# Designing an antibody Fv against a TRASH domain-containing protein

Target, a TRASH domain-containing protein: MANAIDPVCGMTVDTTSTTLTAEFQGETFYFCAPGCKKAFEKDPTSYLQQEPQESQEQASSCSCCHPQQV

Starting Fv, numbered sequentially along each chain: VH: EVQLVQSGAEVKKPGSSVKVSCKASGGSLYHYLVSWVRQAPGQGLEWMGGILLVIDRLNYAQKFQGRVTITADESTSTAYMELSSLRSEDTAVYYCARMDTRPYARTPTSWGQGTLVTVSS VL: NFMLTQPHSVSESPGKTVTISCTRSSGSIGLRSVYWYQQRPGSAPTTVIYRNDKRPSGVPDRFSGSIDSSSNSASLTISGLKTEDEADYYCQSRESGSLIYVFGGGTKLTVL

Backbone model:
């Protein structure tokens, strides 16, 4: 059973039944829809960054503030 | 970190429509699913729908299909949810949430402050 | 089409550990990201777990998430329970093959 995750939307794709693929840096990527393939090809690196190690920003630090007027 | 600021509370009559806005600052909505979630008084969270901006993909919960319209304006970093044919049971707090659905996601879901919509005759 | 089932309420003493379950009715939970949200009365939800087991910055490490494929469920575990943890907790996951999301019914955590 060959499942992959669409790097754009995060949906699971059956790699044996899809023709929506792209090659980047020697790796094959699979997509659920043509729009996801197109978005990936436009800027592949924006979808391939590793997860941050336990997120550097505290959820309570500053995002809780009311917006500052410019 | 991103802040999601929603438009102010609204009082509406049955049969009318409401449009709630959700503006992001300090971050982008582009690569994210912007979801709309409501919570009636004393009730749980209910997912209504969302838009994945990068591919302009709309998703609606079946319960709201035909009554909800979700749009976004990337140039202003603002998403909108419009609910039509309002009835008293639509009285709720409406939230937007920015969700990172990418498999290598590094960004937790961010929530707007909520918008109270009261539907009364 | 699926449901996420949570216990309606759980309670435990300060300093102890509580686990809140989230059982998926159909489709494998292990193939979808699970999110956990905390909501205190009168406030917007906040994220305590995203993508099964990741904590946002500022969420104490006594909050953890896990998946159990054999029971098709996710769990939120809160150790070292504090009175400030008293809140409603919701799990969330998505349908197979779509970006349609579903919340669990929510669990009221009481800290006695």
């Amino acid at each position: 059973m060959a499942n992959a995750i669409d790097p754009v939307c995060g949906m699971t794709v059956d790699t044996t039944s899809t023709t929506l693929t792209a090659e980047f840096q020697g790796e094959t990527f699979y997509f659920c829809a043509p729009g996801c393939k197109k978005a990936f090809e436009k800027d592949p690196t924006s979808y391939l960054q590793q997860e941050p190690q336990e997120s550097q920003e505290q959820a309570s630090s500053c995002s809780c503030c009311h917006p500052q007027q410019v | 970190e991103v802040q999601l600021v929603q438009s102010g509370a609204e009082v509406k009559k049955p049969g009318s429509s409401v449009k709630v806005s959700c503006k992001a600052s300090g971050g982008s909505l582009y690569h994210y699913l912007v979801s709309w979630v409501r919570q009636a008084p004393g009730q749980g969270l209910e997912w209504m729908g969302g838009i994945l901006l990068v591919i302009d993909r709309l998703n609606y919960a079946q319960k709201f299909q035909g009554r909800v319209t979700i749009t976004a304006d990337e140039s202003t970093s603002t998403a909108y949810m419009e609910l039509s044919s309002l009835r008293s049971e639509d009285t709720a707090v409406y939230y937007c949430a920015r969700m990172d659905t990418r498999p290598y996601a590094r960004t937790p879901t961010s929530w707007g402050q909520g918008t109270l919509v009261t539907v009364s005759s | 089409n699926f449901m996420l089932t949570q216990p309606h309420s759980v309670s435990e003493s300060p300093g102890k550990t509580v686990t809140i379950s989230c059982t998926r009715s159909s489709g494998s939970i292990g193939l979808r990201s699970v999110y956990w949200y905390q909501q205190r009365p009168g406030s917007a939800p906040t994220t305590v777990i995203y993508r099964n087991d990741k904590r946002p910055s500022g969420v104490p490490d006594r909050f953890s998430g896990s998946i159990d494929s054999s029971s098709n469920s996710a769990s939120l575990t809160i150790s070292g329970l504090k009175t400030e943890d008293e809140a409603d907790y919701y799990c969330q996951s998505r349908e197979s093959g779509s970006l349609i999301y579903v919340f669990g019914g929510g669990t009221k955590l009481t800290v006695l």

All structures and outcomes here are computed predictions, and none has been measured in an experiment.

## Step 1: heavy-chain I55Y

Heavy-chain I55, in CDR-H2, rests against the target's helical residues G35 and C36. What happens when tyrosine replaces it?

Result: Predicted affinity falls sharply, and the starting design stays. The variant cannot be placed reliably on the target. Glycine has no side chain, so the helix can approach closely here, probably leaving too little room for a ring.

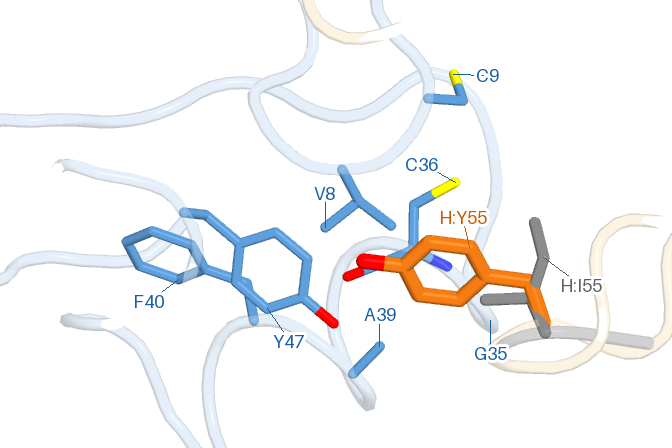
Heavy-chain I55Y laid onto the earlier pose, with the old side chain gray, the new one orange and target residues, including G35 and C36, blue. These views use one predicted model apiece and draw its polar contacts as dashes; the discussion ignores those that don't recur across predictions.

## Step 2: heavy-chain R106K

Heavy-chain R106, in CDR-H3, lies against target E51 and P52. How does lysine compare?

Result: Predicted affinity is essentially unchanged, so arginine stays. The pose shifts, and lysine only grazes target Q50, suggesting that the arginine's contacts contribute little.

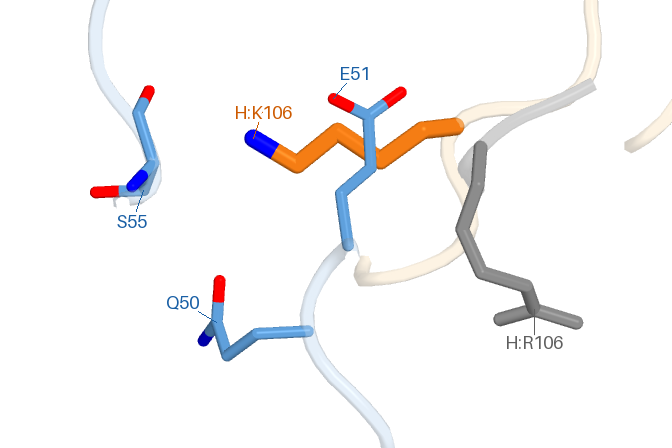
Heavy-chain R106K near target Q50, E51 and S55, with the old binder laid onto the new pose.

## Step 3: heavy-chain T101F / light-chain R94N

Heavy-chain T101 (CDR-H3) and light-chain R94 (CDR-L3) hydrogen-bond to the backbone of target C9 and G10, respectively. What follows from replacing both?

Result: The pair underperforms in silico and is dropped. No dependable pose emerges. Phenylalanine lacks threonine's hydroxyl and asparagine lacks arginine's reach, so either replacement could be responsible.

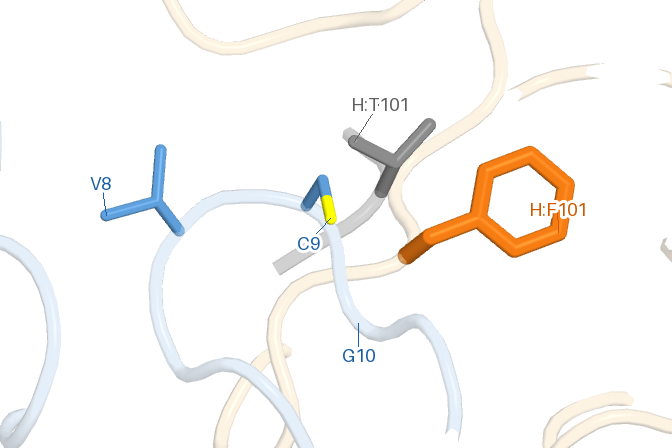
Heavy-chain T101F beside target V8, C9 and G10.

## Step 4: light-chain R32Q/S57T

Neither light-chain R32 (CDR-L1) nor S57 (CDR-L2) touches the target consistently. What do glutamine and threonine do in their places?

Result: Predicted affinity rises, and both replacements enter the best design so far. Light-chain Q32 brushes target T12, light-chain T57 makes no lasting contact, and heavy-chain H31 gains a hydrogen bond to target Y47. A shorter, neutral side chain may sit more easily by the target's T12 strand, but neither replacement can be credited alone.

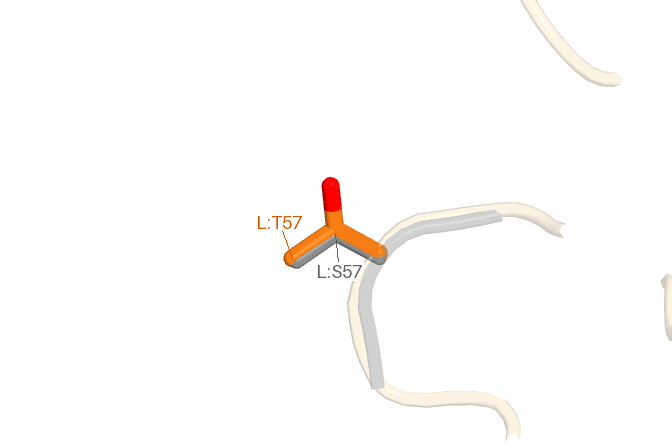
Light-chain S57T, with the old binder laid onto the new pose and no target residue close enough to draw.

## Step 5: light-chain G97Y

Light-chain G97, in CDR-L3, makes glancing contact with target M11. What is the effect of a tyrosine here?

Result: The modelled interaction holds about level, and glycine stays. Tyrosine skims target M11 and T12, while light-chain Q32 gains a hydrogen bond to target T12. The site seems to have room for a ring but little surface to bury it against.

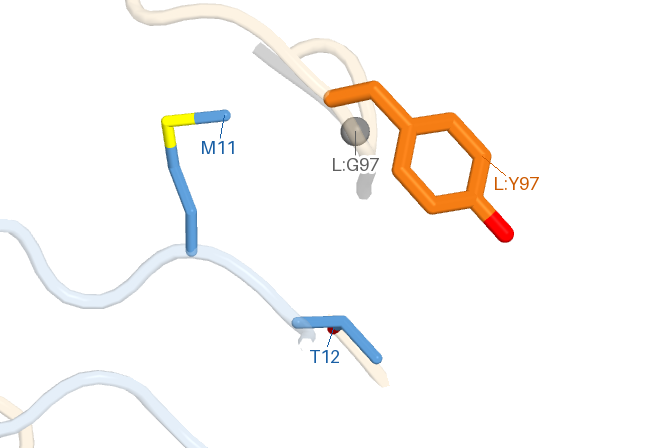
Light-chain G97Y beside target M11 and T12.

## Step 6: heavy-chain I55M

Heavy-chain I55 sits against target G35 and C36. How does methionine, also hydrophobic but unbranched, fare there?

Result: The modelled interaction gets much weaker, and isoleucine stays. As with tyrosine, the pose is uncertain. Hydrophobicity alone appears insufficient: both replacements reach farther than isoleucine and may overfill the space by the helix.

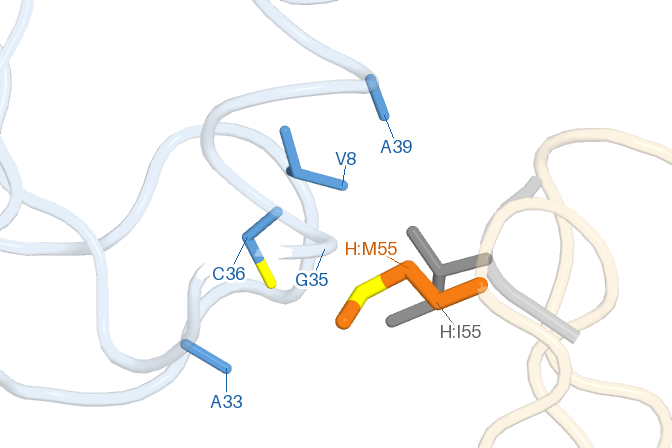
Heavy-chain I55M among target V8, A33, G35, C36 and A39.

## Step 7: heavy-chain V54W

Heavy-chain V54, in CDR-H2, lightly contacts target V8, A39 and Y47. What happens with the much larger tryptophan?

Result: The variant underperforms badly in silico and is discarded. It has no trustworthy pose. Light contact need not mean spare room, and the indole probably crowds the target or its own loop.

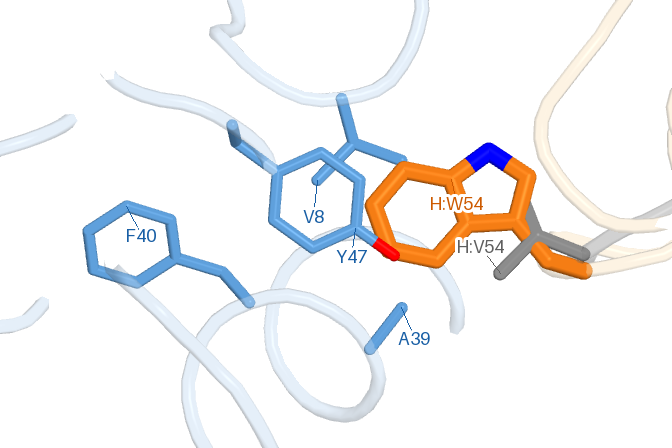
Heavy-chain V54W laid onto the earlier pose, near target V8, A39, F40 and Y47.

## Step 8: heavy-chain R102V

Heavy-chain R102, in CDR-H3, hydrogen-bonds to the backbone of target S46 and leans on target Y47. What does valine change?

Result: Predicted affinity falls, so arginine is kept. In a shifted pose, valine meets target G10, heavy-chain R106 takes over the bond to target S46, and heavy-chain P103 loses target P7. Valine is probably too short to reach the helix, and its side chain cannot donate a hydrogen bond.

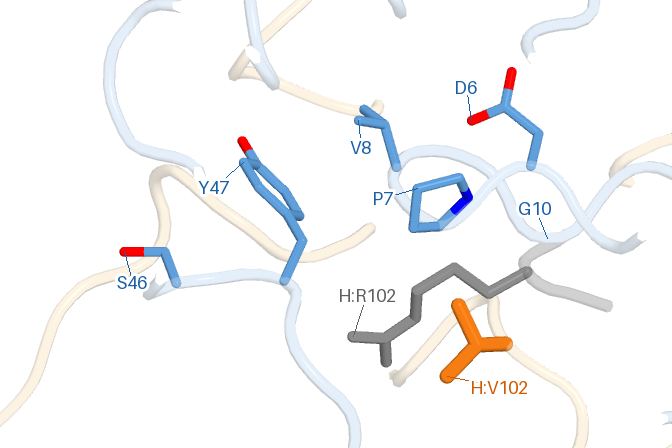
Heavy-chain R102V with target P7, G10, S46 and Y47.

## Step 9: heavy-chain I55L

Heavy-chain I55 covers target G35 and C36. How does its isomer leucine compare?

Result: The two perform about equally in silico, and isoleucine stays. Leucine keeps both contacts and adds target V8. Taken with tyrosine and methionine, this suggests that the site needs a compact, branched aliphatic side chain.

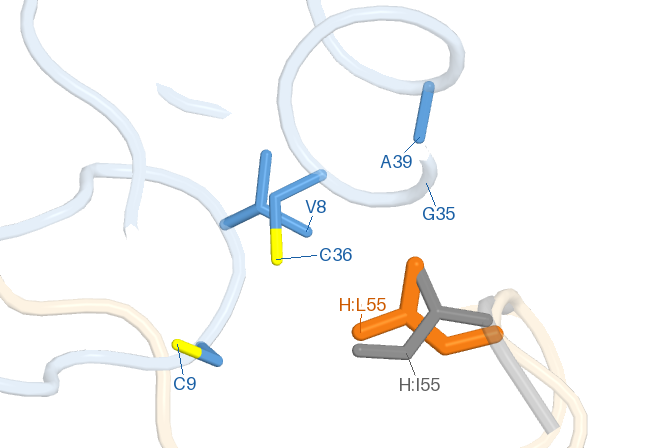
Heavy-chain I55L beside target V8, G35 and C36.

## Step 10: heavy-chain Y104I

In the best design so far, heavy-chain Y104 (CDR-H3) rests on target Q49. What happens when it becomes isoleucine?

Result: The modelled interaction gets weaker, and tyrosine is retained. Isoleucine contacts target Y47 and L48, and heavy-chain P103 gains target G10. However, heavy-chain T101 loses its bond to the target's C9 backbone, and light-chain L99 leaves target M11. The ring may help seat the loop in a way that suits the wider interface.

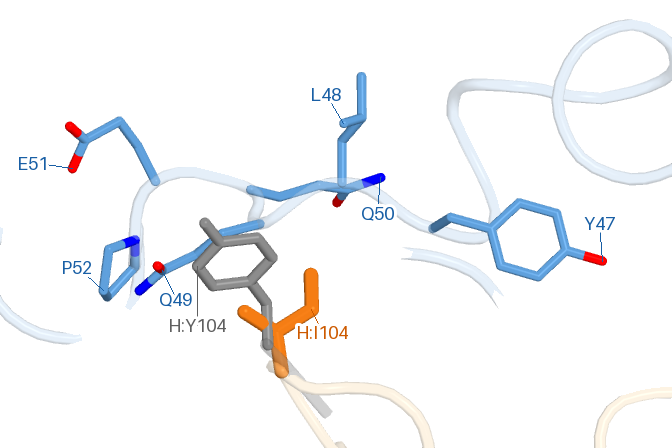
Heavy-chain Y104I near target Y47, L48 and Q49.

## Step 11: light-chain G97K

Light-chain G97 only just reaches target M11. What does a long, positively charged lysine do here?

Result: It outperforms the best design so far in silico and is carried forward. Lysine itself only grazes target M11 and T12. Around it, light-chain S96 forms a backbone-to-backbone hydrogen bond with target T12, and light-chain Q32 bonds to target T12 and the G10 backbone. Heavy-chain T101 and light-chain R94 lose their bonds to the target backbone.

The gain plausibly comes from the light-chain loops settling along the target strand. Tyrosine made similar direct contacts without producing that backbone pairing.

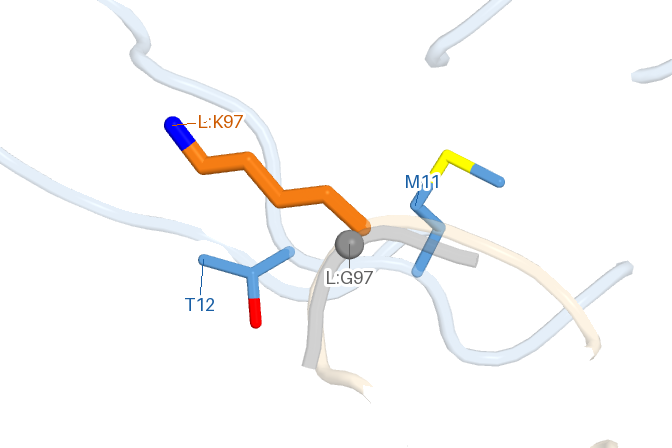
Light-chain G97K beside target M11 and T12.

## Step 12: heavy-chain R106K

Heavy-chain R106 now lies against target Q50 and hydrogen-bonds to it. How does lysine fare with the altered light chain?

Result: Predicted affinity rises, and the replacement is kept. Lysine has no persistent target contact, but the pose shifts, bringing heavy-chain P103 against target D6 and light-chain R94 against target G10. Releasing target Q50 may let the binder settle toward the strand. The same replacement was neutral in step 2, so its value seems to depend on the light-chain changes made since.

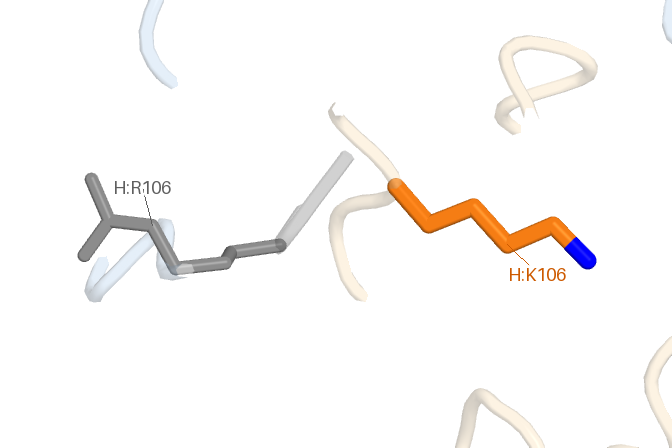
Heavy-chain R106K, with the old binder laid onto the new pose and no target residue within drawing range.

## Step 13: heavy-chain M99E

Heavy-chain M99, at the start of CDR-H3, has no regular contact with the target. What is the effect of glutamate?

Result: The variant underperforms in silico, and methionine stays. Glutamate also stays off the target, but the pose moves. Hydrogen bonds form from heavy-chain H31, light-chain L31 and light-chain R94 to target Y47, T12 and G10, respectively. Meanwhile, target S46, D6 and G10 lose contacts with heavy-chain H31, heavy-chain P103 and light-chain Q32. This exchange does not explain the decline; perhaps a charge disturbs packing at the loop's base.

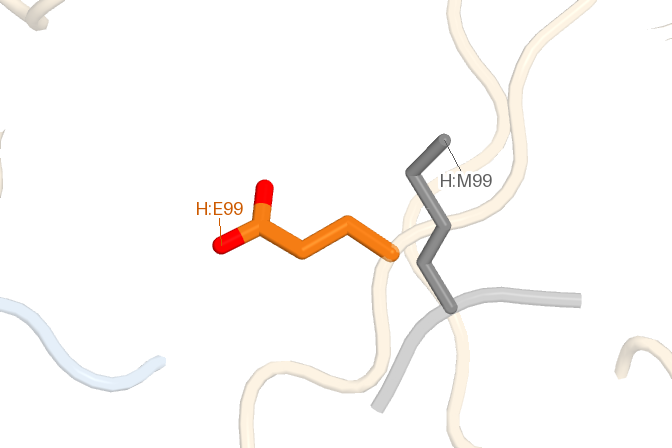
Heavy-chain M99E, with no target residue near enough to show.

## Step 14: heavy-chain V54P

Heavy-chain V54 brushes target V8, A39 and Y47. How does proline, similar in size, compare?

Result: Predicted affinity falls steeply, so valine remains. Proline still skims target A39 and Y47 but misses V8. That small loss hardly accounts for the outcome. More likely, proline's constrained backbone and missing amide hydrogen do not suit CDR-H2.

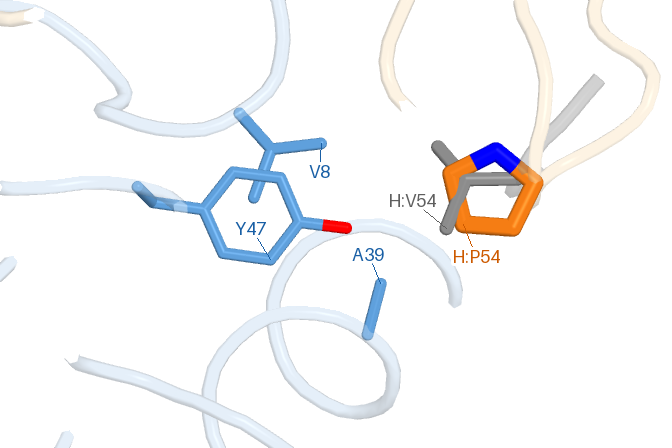
Heavy-chain V54P near target V8, A39 and Y47.

## Step 15: light-chain T57Y

Light-chain T57, in CDR-L2, now makes faint contact with target loop residues Q53 and E54. What does tyrosine change?

Result: Predicted affinity hardly moves, and threonine stays. Tyrosine finds no consistent partner on the target, which suggests a peripheral, tolerant position.

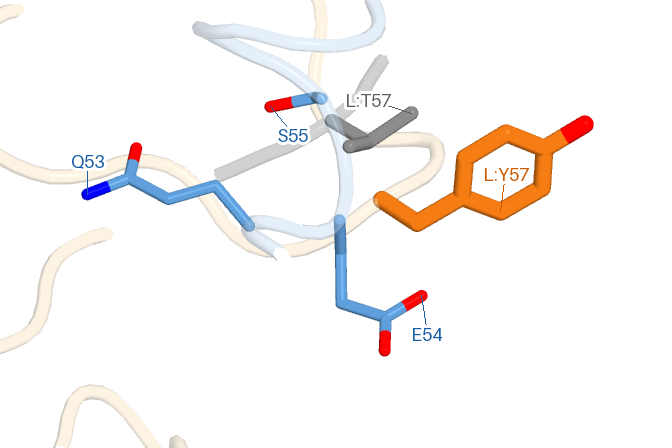
Light-chain T57Y near target Q53, E54 and S55.

## Step 16: heavy-chain P108G

Heavy-chain P108, late in CDR-H3, makes no sustained target contact. What happens when glycine replaces it?

Result: The modelled interaction gets far weaker, and proline is kept. Glycine does not engage the target either. In a shifted pose, heavy-chain P103 loses target D6, heavy-chain Y104 gains target Q49, and heavy-chain H31 trades contact with target S46 for a hydrogen bond to target Y47. Proline probably braces a loop shape that flexible glycine cannot hold.

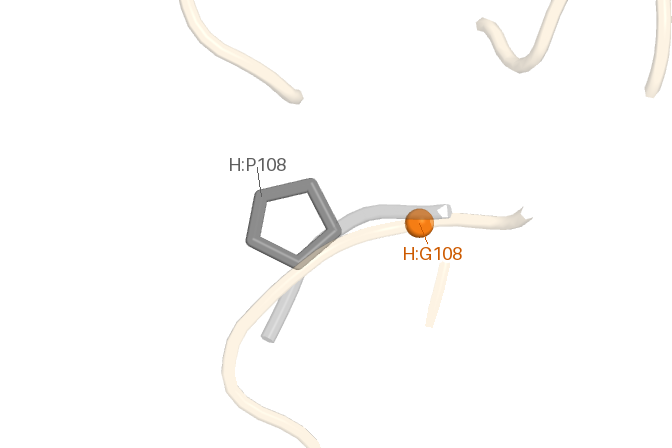
Heavy-chain P108G, with no target residue close enough to draw.

## Step 17: heavy-chain D100A

Heavy-chain D100, in CDR-H3, has no stable partner on the target. What comes of trimming it to alanine?

Result: The variant underperforms in silico by a wide margin, and aspartate stays. Alanine remains off the target while the pose shifts. Heavy-chain R102 gains a bond to the target's Q49 backbone and contact with target P52, and heavy-chain P103 again loses target D6. The carboxylate may organize CDR-H3 through interactions within the antibody.

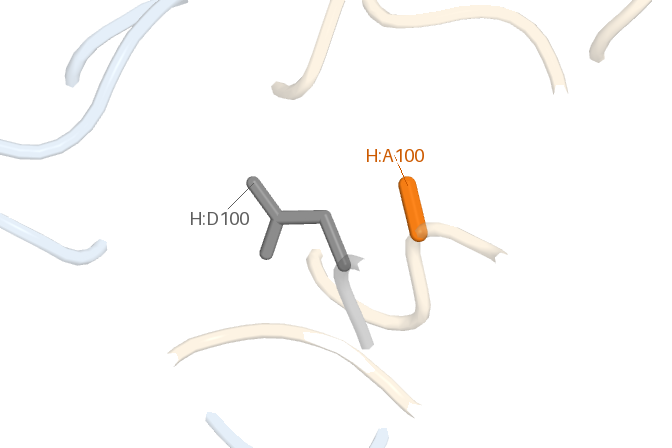
Heavy-chain D100A, with no target residue within drawing range.

## The final design and what the predictions favor

The best design overall comes from step 12 and carries heavy-chain R106K and light-chain R32Q/S57T/G97K. It far outperforms the starting design in silico, and its interface is predicted with confidence.

Final sequence: VH: EVQLVQSGAEVKKPGSSVKVSCKASGGSLYHYLVSWVRQAPGQGLEWMGGILLVIDRLNYAQKFQGRVTITADESTSTAYMELSSLRSEDTAVYYCARMDTRPYAKTPTSWGQGTLVTVSS VL: NFMLTQPHSVSESPGKTVTISCTRSSGSIGLQSVYWYQQRPGSAPTTVIYRNDKRPTGVPDRFSGSIDSSSNSASLTISGLKTEDEADYYCQSRESKSLIYVFGGGTKLTVL

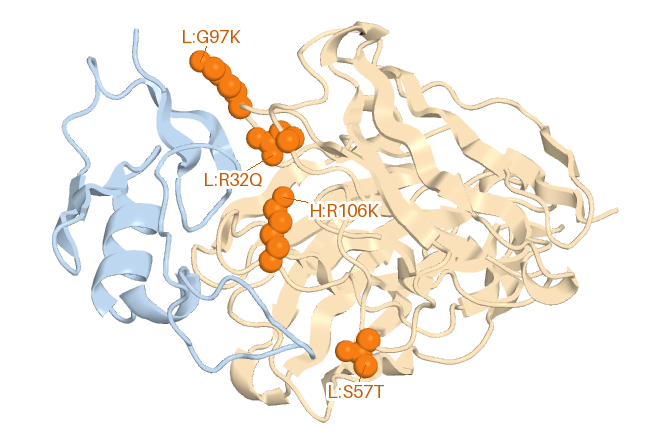
The whole final complex, with the target pale blue, the binder pale orange and side chains that differ from the start as orange spheres.

Around target C9, G35 and C36, the predictions favor compact, branched hydrophobic side chains. Heavy-chain L52 covers the first of these, while isoleucine or leucine at heavy-chain 55 meets the helix, with valine beside it at 54.

CDR-H3 spans target I5 to C9 and S46 to L48. Heavy-chain T101 offers a small polar group and bonds to the target's V8 backbone, and heavy-chain P103 lies across target I5, D6 and P7. The predictions prefer a long hydrogen-bond donor at heavy-chain 102, which joins heavy-chain H31 at target S46 and Y47. They also prefer tyrosine at heavy-chain 104, against target P7, L48 and H66.

Along target C9 to T12, they favor hydrogen bonds to the backbone, supplied by the polar light-chain residues Q32 and R94 and the backbone of light-chain S96. Lysine is favored at light-chain 97 and, with the altered light chain, at heavy-chain 106, apparently for its effect on other contacts.

The predictions argue against longer or bulkier side chains at heavy-chain 54 and 55, and against proline at 54. They also favor keeping heavy-chain M99, D100 and P108, which make no consistent target contact but probably shape the loop that does.